Engineer: The site on this HTH LytTR-type domain-containing protein from Eubacteriales mixes hydrophobic side chains with lysines and glutamates. How does a nanobody cover such a surface without stranding charges away from water?

The target sequence is: MGIKNISDKIRVSKDRIFYNINMRDIDYIRAYNSETQIFAKGETFRSDDSLVAVEEILDKCVFFKISRSYVVNIQRIKELDEAGRRIKIYDEFIPVTARKMSALKKACVEYKLNRGENS

The starting nanobody is: EVQLVESGGGLVQAGESLRLSCAASGSISRYSIFGWYRQPPGKQREGVAAIDNSDNTAYAESVKGRFAISKANAKNTVYLQMNSLRPEDTAVYYCKVDRGTDGYWGQGTQVTVSS

In silico complex, binder last:
């Protein structure tokens, strides 16, 4: 197990520089080109750990696995485009199967009811 | 942009029922999640009930079995049936429609339940 959880932070790298970023700042995580990529606040970072290993330390009330390649922060989903079978996060559309879309909607509903929305 | 107007609030005695309506100025078919929230006096706004565009529902534990959310897409309206009301249900009730994180709130309607 190569992942280190330092409170609510995760160790990532960009341009050979290591950072500890807040997990709440993560928009989504992607397995791509044999790398685990972590997208946070408009930047892409890497993790040395697999997507599965990173997923294990995330808050499962907030982060949802929508495919083998993507774990998304449900607080960052700008649109659930069911007709298009995709979701919008930041500036990107990510494909989602109809079954995973249904499960994702349920997770979003549960989050909104249990965590509330303060104005 | 959509505008939401809640109605059906008022003063009732404990044990009575009210039905809230949330009328949208435009089509609600673009939205995925529809909700009712409430703000009790001196407290933060809290979730009450939600329905998605496939009619799956969820409820806060405090209202399960007493409240029922529904919607009529043809009327662009979301409803909350509130039965067996208690003084603790006293709050301003708001509806919200969501596509994801982007959503729109109504102005709120007061529900006051006297003992």
């Amino acid at each position: 197990m190569g992942i280190k959880n330092i409170s609510d932070k995760i160790r990532v790298s960009k341009d050979r520089i290591f950072y500890n970023i807040n997990m709440r700042d993560i928009d989504y995580i992607r397995a791509y080109n044999s790398e685990t990529q972590i997208f946070a606040k408009g930047e892409t970072f890497r993790s040395d750990d697999s997507l599965v290993a990173v997923e294990e330390i995330l808050d499962k009330c907030v982060f949802f696995k929508i495919s083998r390649s993507y774990v998304v922060n449900i607080q960052r989903i700008k649109e659930l485009d069911e007709a298009g079978r995709r979701i919008k996060i930041y500036d990107e559309f990510i494909p989602v199967t109809a079954r995973k879309m249904s499960a994702l909607k349920k997770a979003c509903v549960e989050y909104k009811l249990n965590r509330g929305e303060n104005s | 942009e959509v505008q939401l107007v809640e109605s059906g609030g008022g003063l009732v005695q404990a044990g009575e029922s009210l039905r809230l309506s949330c009328a949208a100025s435009g089509s609600i078919s673009r939205y995925s999640i529809f909700g009712w929230y409430r703000q009790p006096p001196g407290k933060q706004r809290e979730g009450v009930a939600a329905i998605d565009n496939s009619d799956n529902t969820a409820y806060a534990e405090s209202v399960k079995g007493r409240f029922a959310i529904s919607k009529a897409n043809a009327k662009n309206t979301v409803y909350l049936q509130m039965n067996s009301l208690r003084p603790e249900d006293t709050a301003v009730y708001y509806c919200k429609v969501d596509r994801g994180t982007d959503g729109y709130w109504g102005q709120g309607t007061q529900v006051t339940v006297s003992s």

Analyst: All structures and outcomes here are computed rather than measured, so real binding may differ. Numbering runs sequentially along each chain, without an antibody scheme. Initially, the binder's CDR1 loop rests on target Leu80, Val109 and Lys112, CDR2 hydrogen-bonds to target Glu82 and Lys105, and CDR3 forms a salt bridge with target Lys112.

Engineer: Is binding to the target diminished in the variant with Asn56→Asp and Tyr59→Phe?

Analyst: No; it is predicted to be enhanced, and this becomes the running best. In CDR2, Asn56 has no lasting contact, whereas Asp grazes target Lys106. Either ring at position 59 only brushes target Leu113. A negative charge near the target's lysines plausibly helps, but this trial does not separate the mutations.

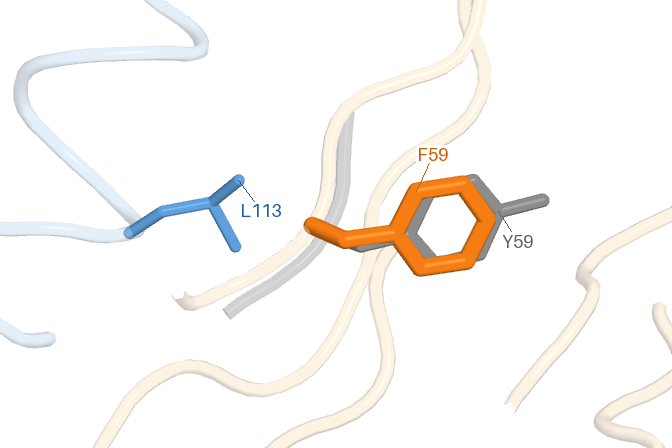
Tyr59→Phe beside target Leu113, with the old side chain gray, the new one orange and target residues blue. Here and below, any dashes link polar atoms that lie close in one sampled model; the text goes by what most predictions agree on, which may be fewer bonds.

Engineer: What is your best estimate: does Asp56→Glu with Asp102→Asn strengthen, weaken or preserve binding?

Analyst: Weakens it, by this prediction, so neither is kept. The longer Glu56 loses the light touch on target Lys106, while CDR3 position 102 goes from grazing target Lys78 to packing against it. Moving one negative charge and removing another near lysines may outweigh that packing.

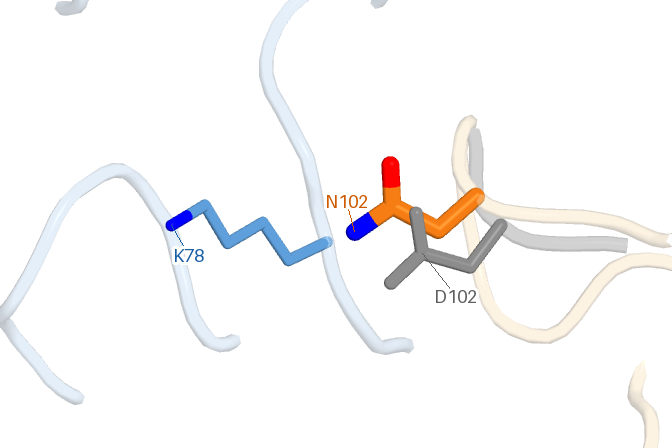
Asp102→Asn beside target Lys78.

Engineer: Would a variant with Tyr31→Trp and Ser32→Asn be preferred over the running best for engaging the target?

Analyst: Yes, it is predicted to bind better, and both CDR1 mutations carry forward. Tyr31 has no stable contact, but Trp lies against target Ile77, Glu79, Leu80 and Cys108, a largely hydrophobic patch that seems to suit its broad ring. Asn32 gives up serine's contact with target Leu80.

The binder also shifts. Its Tyr37 hydrogen-bonds to the backbone of target Lys112, its Asp52 meets target Val109, and its Asp56 forms a salt bridge with target Lys105. Binder Asn53 loses its hydrogen bonds to target Glu82 and Lys105, while binder Lys96 escapes the like charge of target Lys112. The gain may belong to this whole rearrangement.

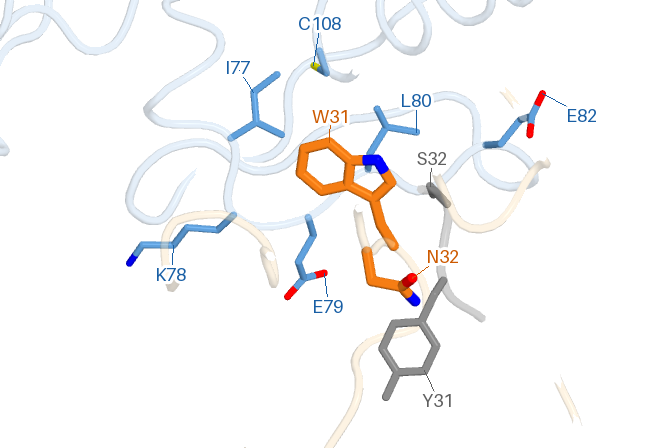
Tyr31→Trp and Ser32→Asn with target Ile77, Glu79, Leu80 and Cys108.

Engineer: If the running best acquires Arg30→Gly and Ser54→Phe, which direction does binding move?

Analyst: Probably nowhere; predicted binding stays flat, and neither is kept. CDR1 position 30 has no regular contact either way. In CDR2, Phe54 trades serine's hydrogen bond to target Lys105 for packing on target Glu82 and Lys105, while binder Trp31 loses target Ile77. The gains and losses may cancel.

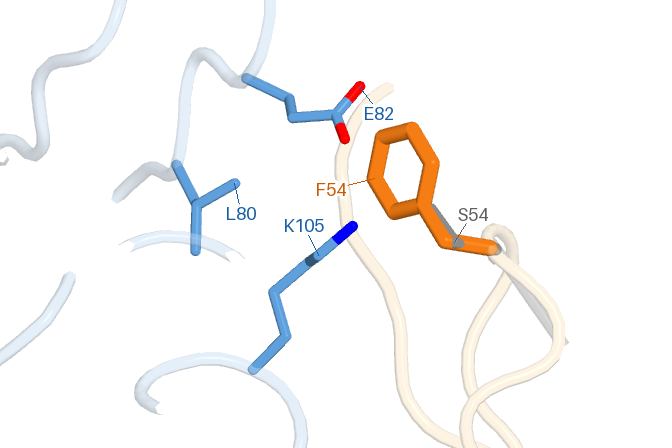
Ser54→Phe with target Leu80, Glu82 and Lys105.

Engineer: Is binding preserved, improved or reduced following Trp31→Met and Ala58→Tyr?

Analyst: Roughly preserved in the prediction, so the running best stands. Met31 lets go of tryptophan's patch, and CDR2 position 58 moves from target Glu110 and Leu113 to target Lys106 and Val109. The binder repositions, losing contacts through its Ile33, Tyr37 and Asp52, but its Asn32 now hydrogen-bonds to target Glu82 and the backbone of target Leu80. This alternative arrangement apparently compensates for the missing ring.

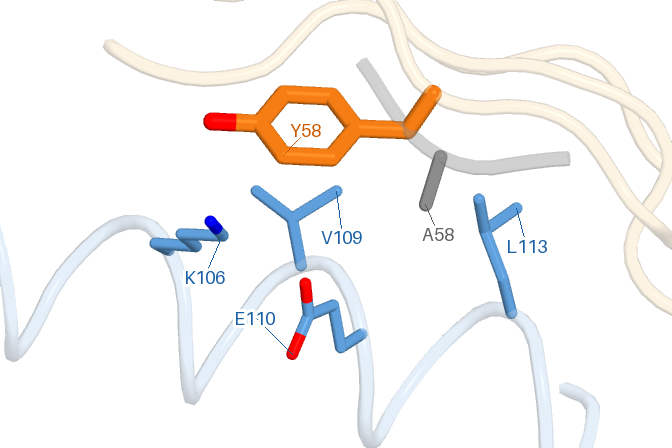
Ala58→Tyr with target Lys106, Val109, Glu110 and Leu113.

Engineer: What do Ser54→Glu and Asp56→Asn do to the binder's affinity?

Analyst: They lower predicted affinity and are dropped. Glu54 replaces serine's hydrogen bond with a salt bridge to target Lys105, but sits near the negative target Glu82. Asn56 loses aspartate's bridge to the same lysine and only skims the helix. The charge has effectively moved to a spot where it probably meets repulsion too.

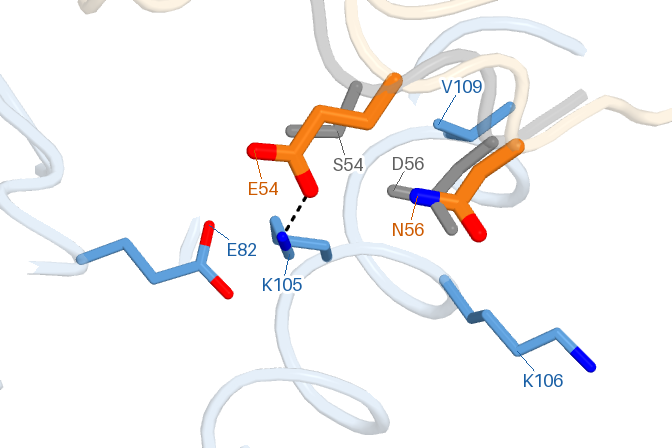
Ser54→Glu and Asp56→Asn with target Glu82, Lys105, Lys106 and Val109.

Engineer: Is binding diminished in the variant with Ile51→Arg and Asp98→Gln?

Analyst: No, predicted binding is essentially unchanged, and the running best stays. CDR2 position 51 only grazes target Val109 with either side chain. In CDR3, Gln98 loses aspartate's salt bridge to target Lys112 but still packs there, suggesting that this charge is dispensable. Binder Trp31 also trades target Ile77 for target Lys105.

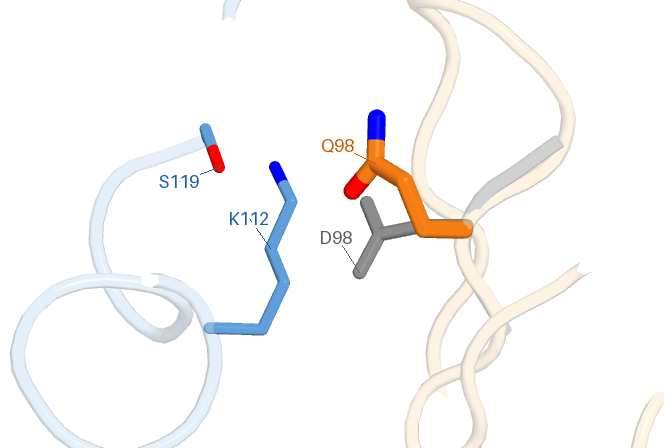
Asp98→Gln with target Lys112 and Ser119.

Engineer: Could you estimate whether Phe34→Met with Ser54→Phe strengthens, weakens or preserves binding?

Analyst: Strengthens it, by this prediction, and both join the running best. CDR1 position 34 has no sustained target contact before or after. Phe54 again gives up the hydrogen bond to target Lys105, but now covers target Leu80 as well as Glu82 and Lys105, and binder Trp31 keeps its patch. That fuller hydrophobic contact may explain the gain. Since Phe54 brings no net benefit alongside Gly30, the accompanying mutation seems to matter.

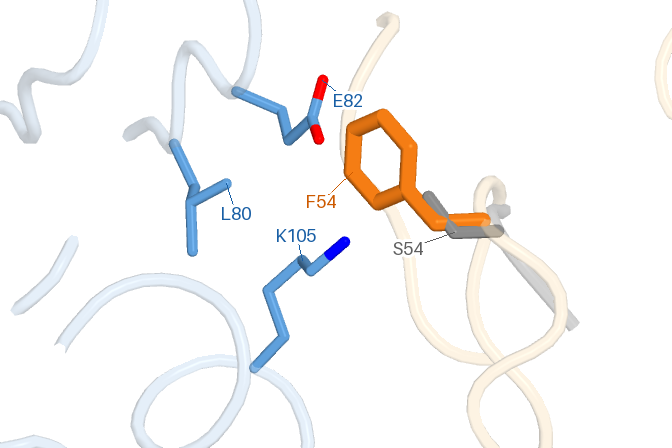
Ser54→Phe with target Leu80, Glu82 and Lys105.

Engineer: Would a variant with Ile33→Val and Asp52→Asn be preferred over the running best?

Analyst: No, the running best is predicted to bind far better. In CDR1, Ile33 spans target Cys108, Val109 and Lys112, whereas the shorter Val reaches only the lysine. CDR2 position 52 stays on target Val109, but binder Asp56 loses its salt bridge and binder Thr101 leaves target Arg76. Thinner hydrophobic packing and the lost negative charge could both contribute.

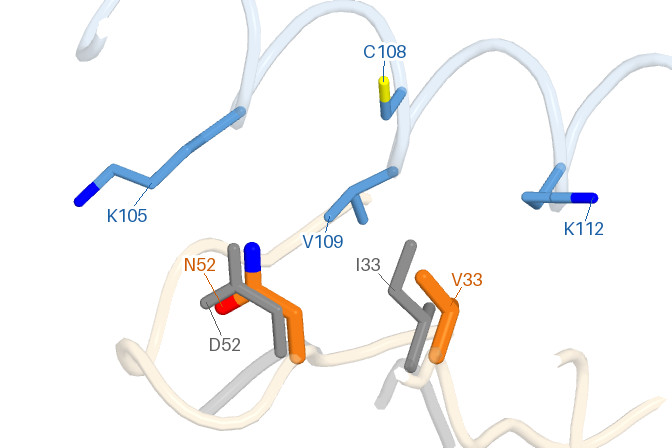
Ile33→Val and Asp52→Asn with target Lys105, Cys108, Val109 and Lys112.

Engineer: Suppose the running best acquires Asp98→Glu and Thr101→Tyr. Which way does binding move?

Analyst: Downward, the prediction suggests, so both CDR3 mutations are set aside. Glu98 retains the salt bridge to target Lys112. Thr101 rests on target Arg76, and Tyr extends that to target Lys78 and Tyr90, adding hydrogen bonds to the target backbone. However, binder Trp31 loses target Glu79, and binder Lys96 loses its hydrogen bond to target Gly116. The new contacts may come at the expense of fit elsewhere.

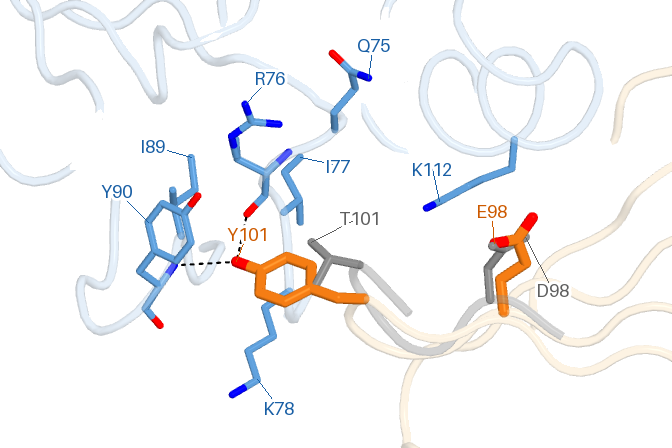
Thr101→Tyr and Asp98→Glu with target Arg76, Lys78, Tyr90 and Lys112.

Engineer: Is binding preserved, improved or reduced following Ile33→Leu and Phe54→Val?

Analyst: Greatly reduced in the prediction, and neither is kept. The variant cannot be placed reliably, so its contacts are unknown. Leucine branches differently and may fit poorly where Ile33 meets the target helix, while valine probably cannot match phenylalanine's reach across target Leu80, Glu82 and Lys105.

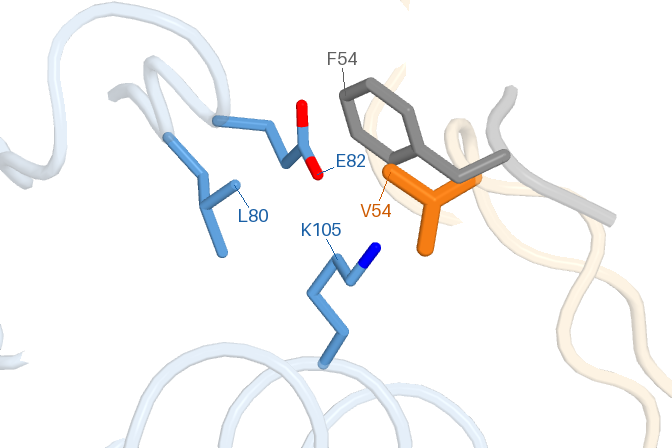
Phe54→Val, overlaid on the running best's pose, with target Leu80, Glu82 and Lys105.

Engineer: What do Lys96→Arg and Gly100→Thr do to affinity?

Analyst: They lower predicted affinity sharply, so the running best holds. In its CDR3, Lys96 hydrogen-bonds to the backbone of target Gly116, and Gly100 skims target Ile77, Lys78 and Lys112. No dependable arrangement emerges for the variant. Threonine might crowd the target or restrict a turn that glycine permits, though the bulkier arginine could also be responsible.

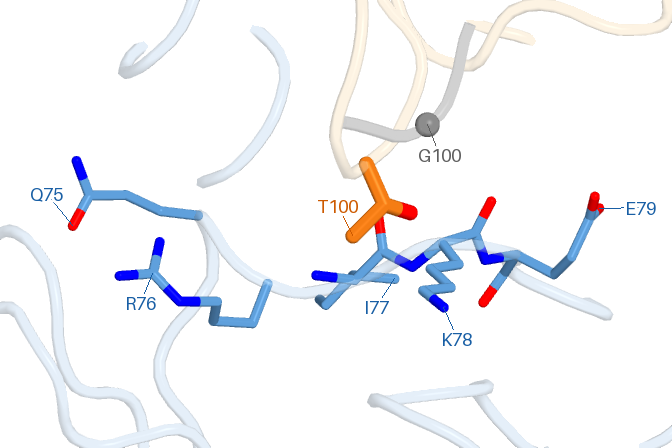
Gly100→Thr, overlaid on the running best's pose, with target Gln75 through Glu79.

Engineer: Is binding diminished with Trp31→Tyr and Thr101→Val?

Analyst: Yes, it is predicted to be greatly diminished, and both are discarded. The variant's placement is uncertain, leaving only the old contacts to reason from. Tyrosine may fail to cover the patch around target Leu80, as in the starting design. Valine resembles the threonine on target Arg76 in shape but lacks its hydroxyl, which may also matter.

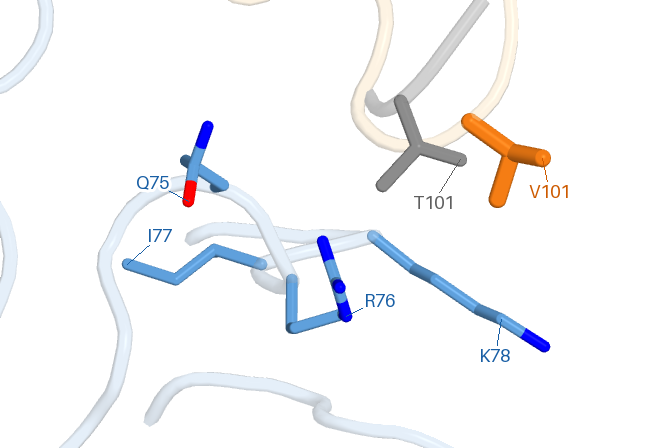
Thr101→Val, overlaid on the running best's pose, with target Gln75 through Lys78.

Engineer: By your best estimate, does Ser29→Leu with Asp56→Glu strengthen, weaken or preserve binding?

Analyst: Weakens it severely, by this prediction, so neither carries forward. Ser29 in CDR1 has no persistent contact, binder Asp56 pairs with target Lys105, and the variant gives no trustworthy contacts to compare. Glu56 again appears in a poorer design, hinting that side-chain length matters as well as charge, although Leu29 could disturb its own loop.

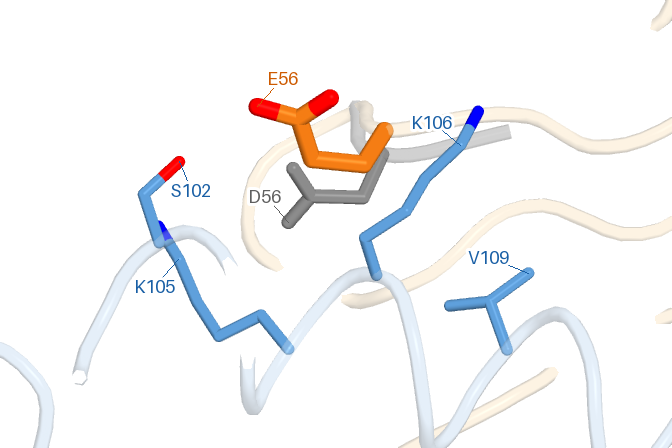
Asp56→Glu, overlaid on the running best's pose, with target Lys105, Lys106 and Val109.

Engineer: Would a variant with Ser29→His and Ala50→Trp be preferred for engaging the target?

Analyst: No, the running best is expected to bind far better. Its Ser29 makes no steady contact, while Ala50 in CDR2 sits against target Leu113. Tryptophan may be too large for that space, but the variant has no reliable placement to confirm it, and position 29 changes too.

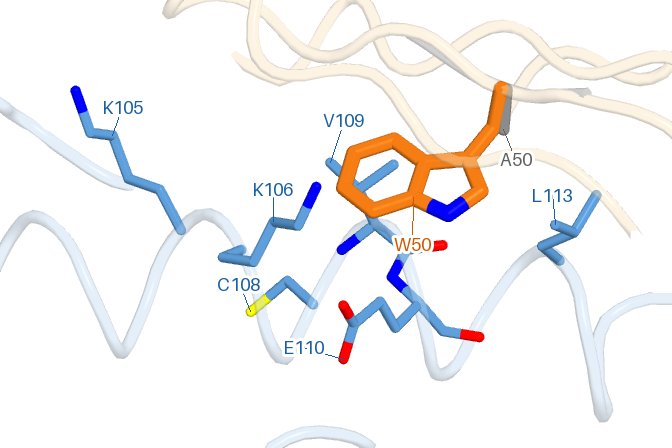
Ala50→Trp, overlaid on the running best's pose, with target Val109, Glu110 and Leu113.

Engineer: If the running best acquires Ile33→Tyr and Lys96→Trp, which direction does binding move?

Analyst: Steeply downward in the prediction, so neither is adopted. Tyr33 touches the same target residues as isoleucine. Trp96 swaps the hydrogen bond to target Gly116 for packing on target Lys112. Binder Tyr37 gains hydrogen bonds to the target backbone, while binder Trp31 loses target Cys108 and binder Thr101 loses target Arg76. These contacts do not explain so large a drop.

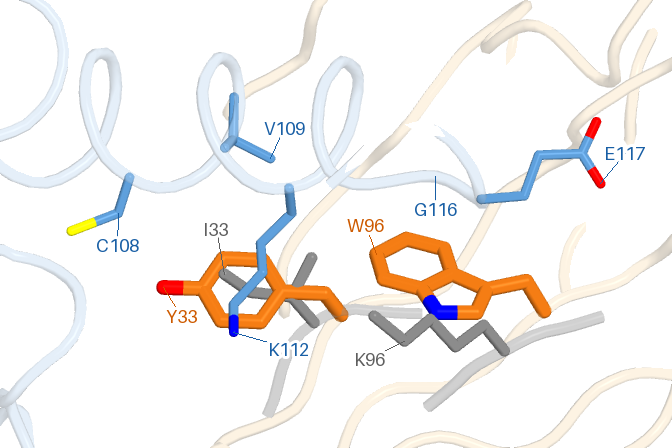
Ile33→Tyr and Lys96→Trp with target Cys108, Val109, Lys112 and Gly116.

Engineer: Which design comes out best overall?

Analyst: The one carrying Tyr31→Trp, Ser32→Asn, Phe34→Met, Ser54→Phe, Asn56→Asp and Tyr59→Phe. It is predicted to bind far better than the start, with a confidently modelled interface.

Its sequence is: EVQLVESGGGLVQAGESLRLSCAASGSISRWNIMGWYRQPPGKQREGVAAIDNFDDTAFAESVKGRFAISKANAKNTVYLQMNSLRPEDTAVYYCKVDRGTDGYWGQGTQVTVSS

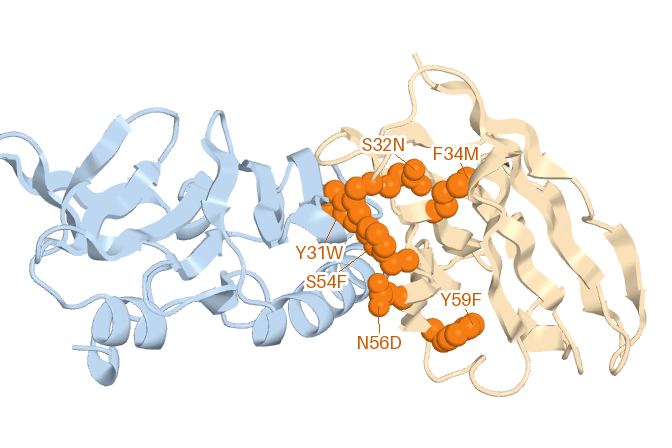
The whole final complex, with the target pale blue, the binder pale orange and side chains that differ from the start as orange spheres.

Engineer: What does this target want from a binder?

Analyst: The predictions favor closely fitted hydrophobic side chains: binder Trp31 and Phe54 around target Leu80, binder Ile33 against target Cys108, Val109 and Lys112, and a small binder Ala50 on target Leu113. Among polar contacts, they favor a short acid at binder position 56 for target Lys105, with binder Tyr37 and Lys96 hydrogen-bonding to the target backbone. The charge at binder position 98 looks negotiable, and Trp31 may be replaceable when other contacts compensate.

Because the mutations come in pairs, each preference is an inference. In the binder, the predictions argue against an acid at 54, reshaping Ile33, lengthening or neutralizing Asp56, and adding bulk at 29, 50, 96, 100 or 101. Even conservative swaps can accompany large predicted losses, and extra contacts need not help when established ones are displaced.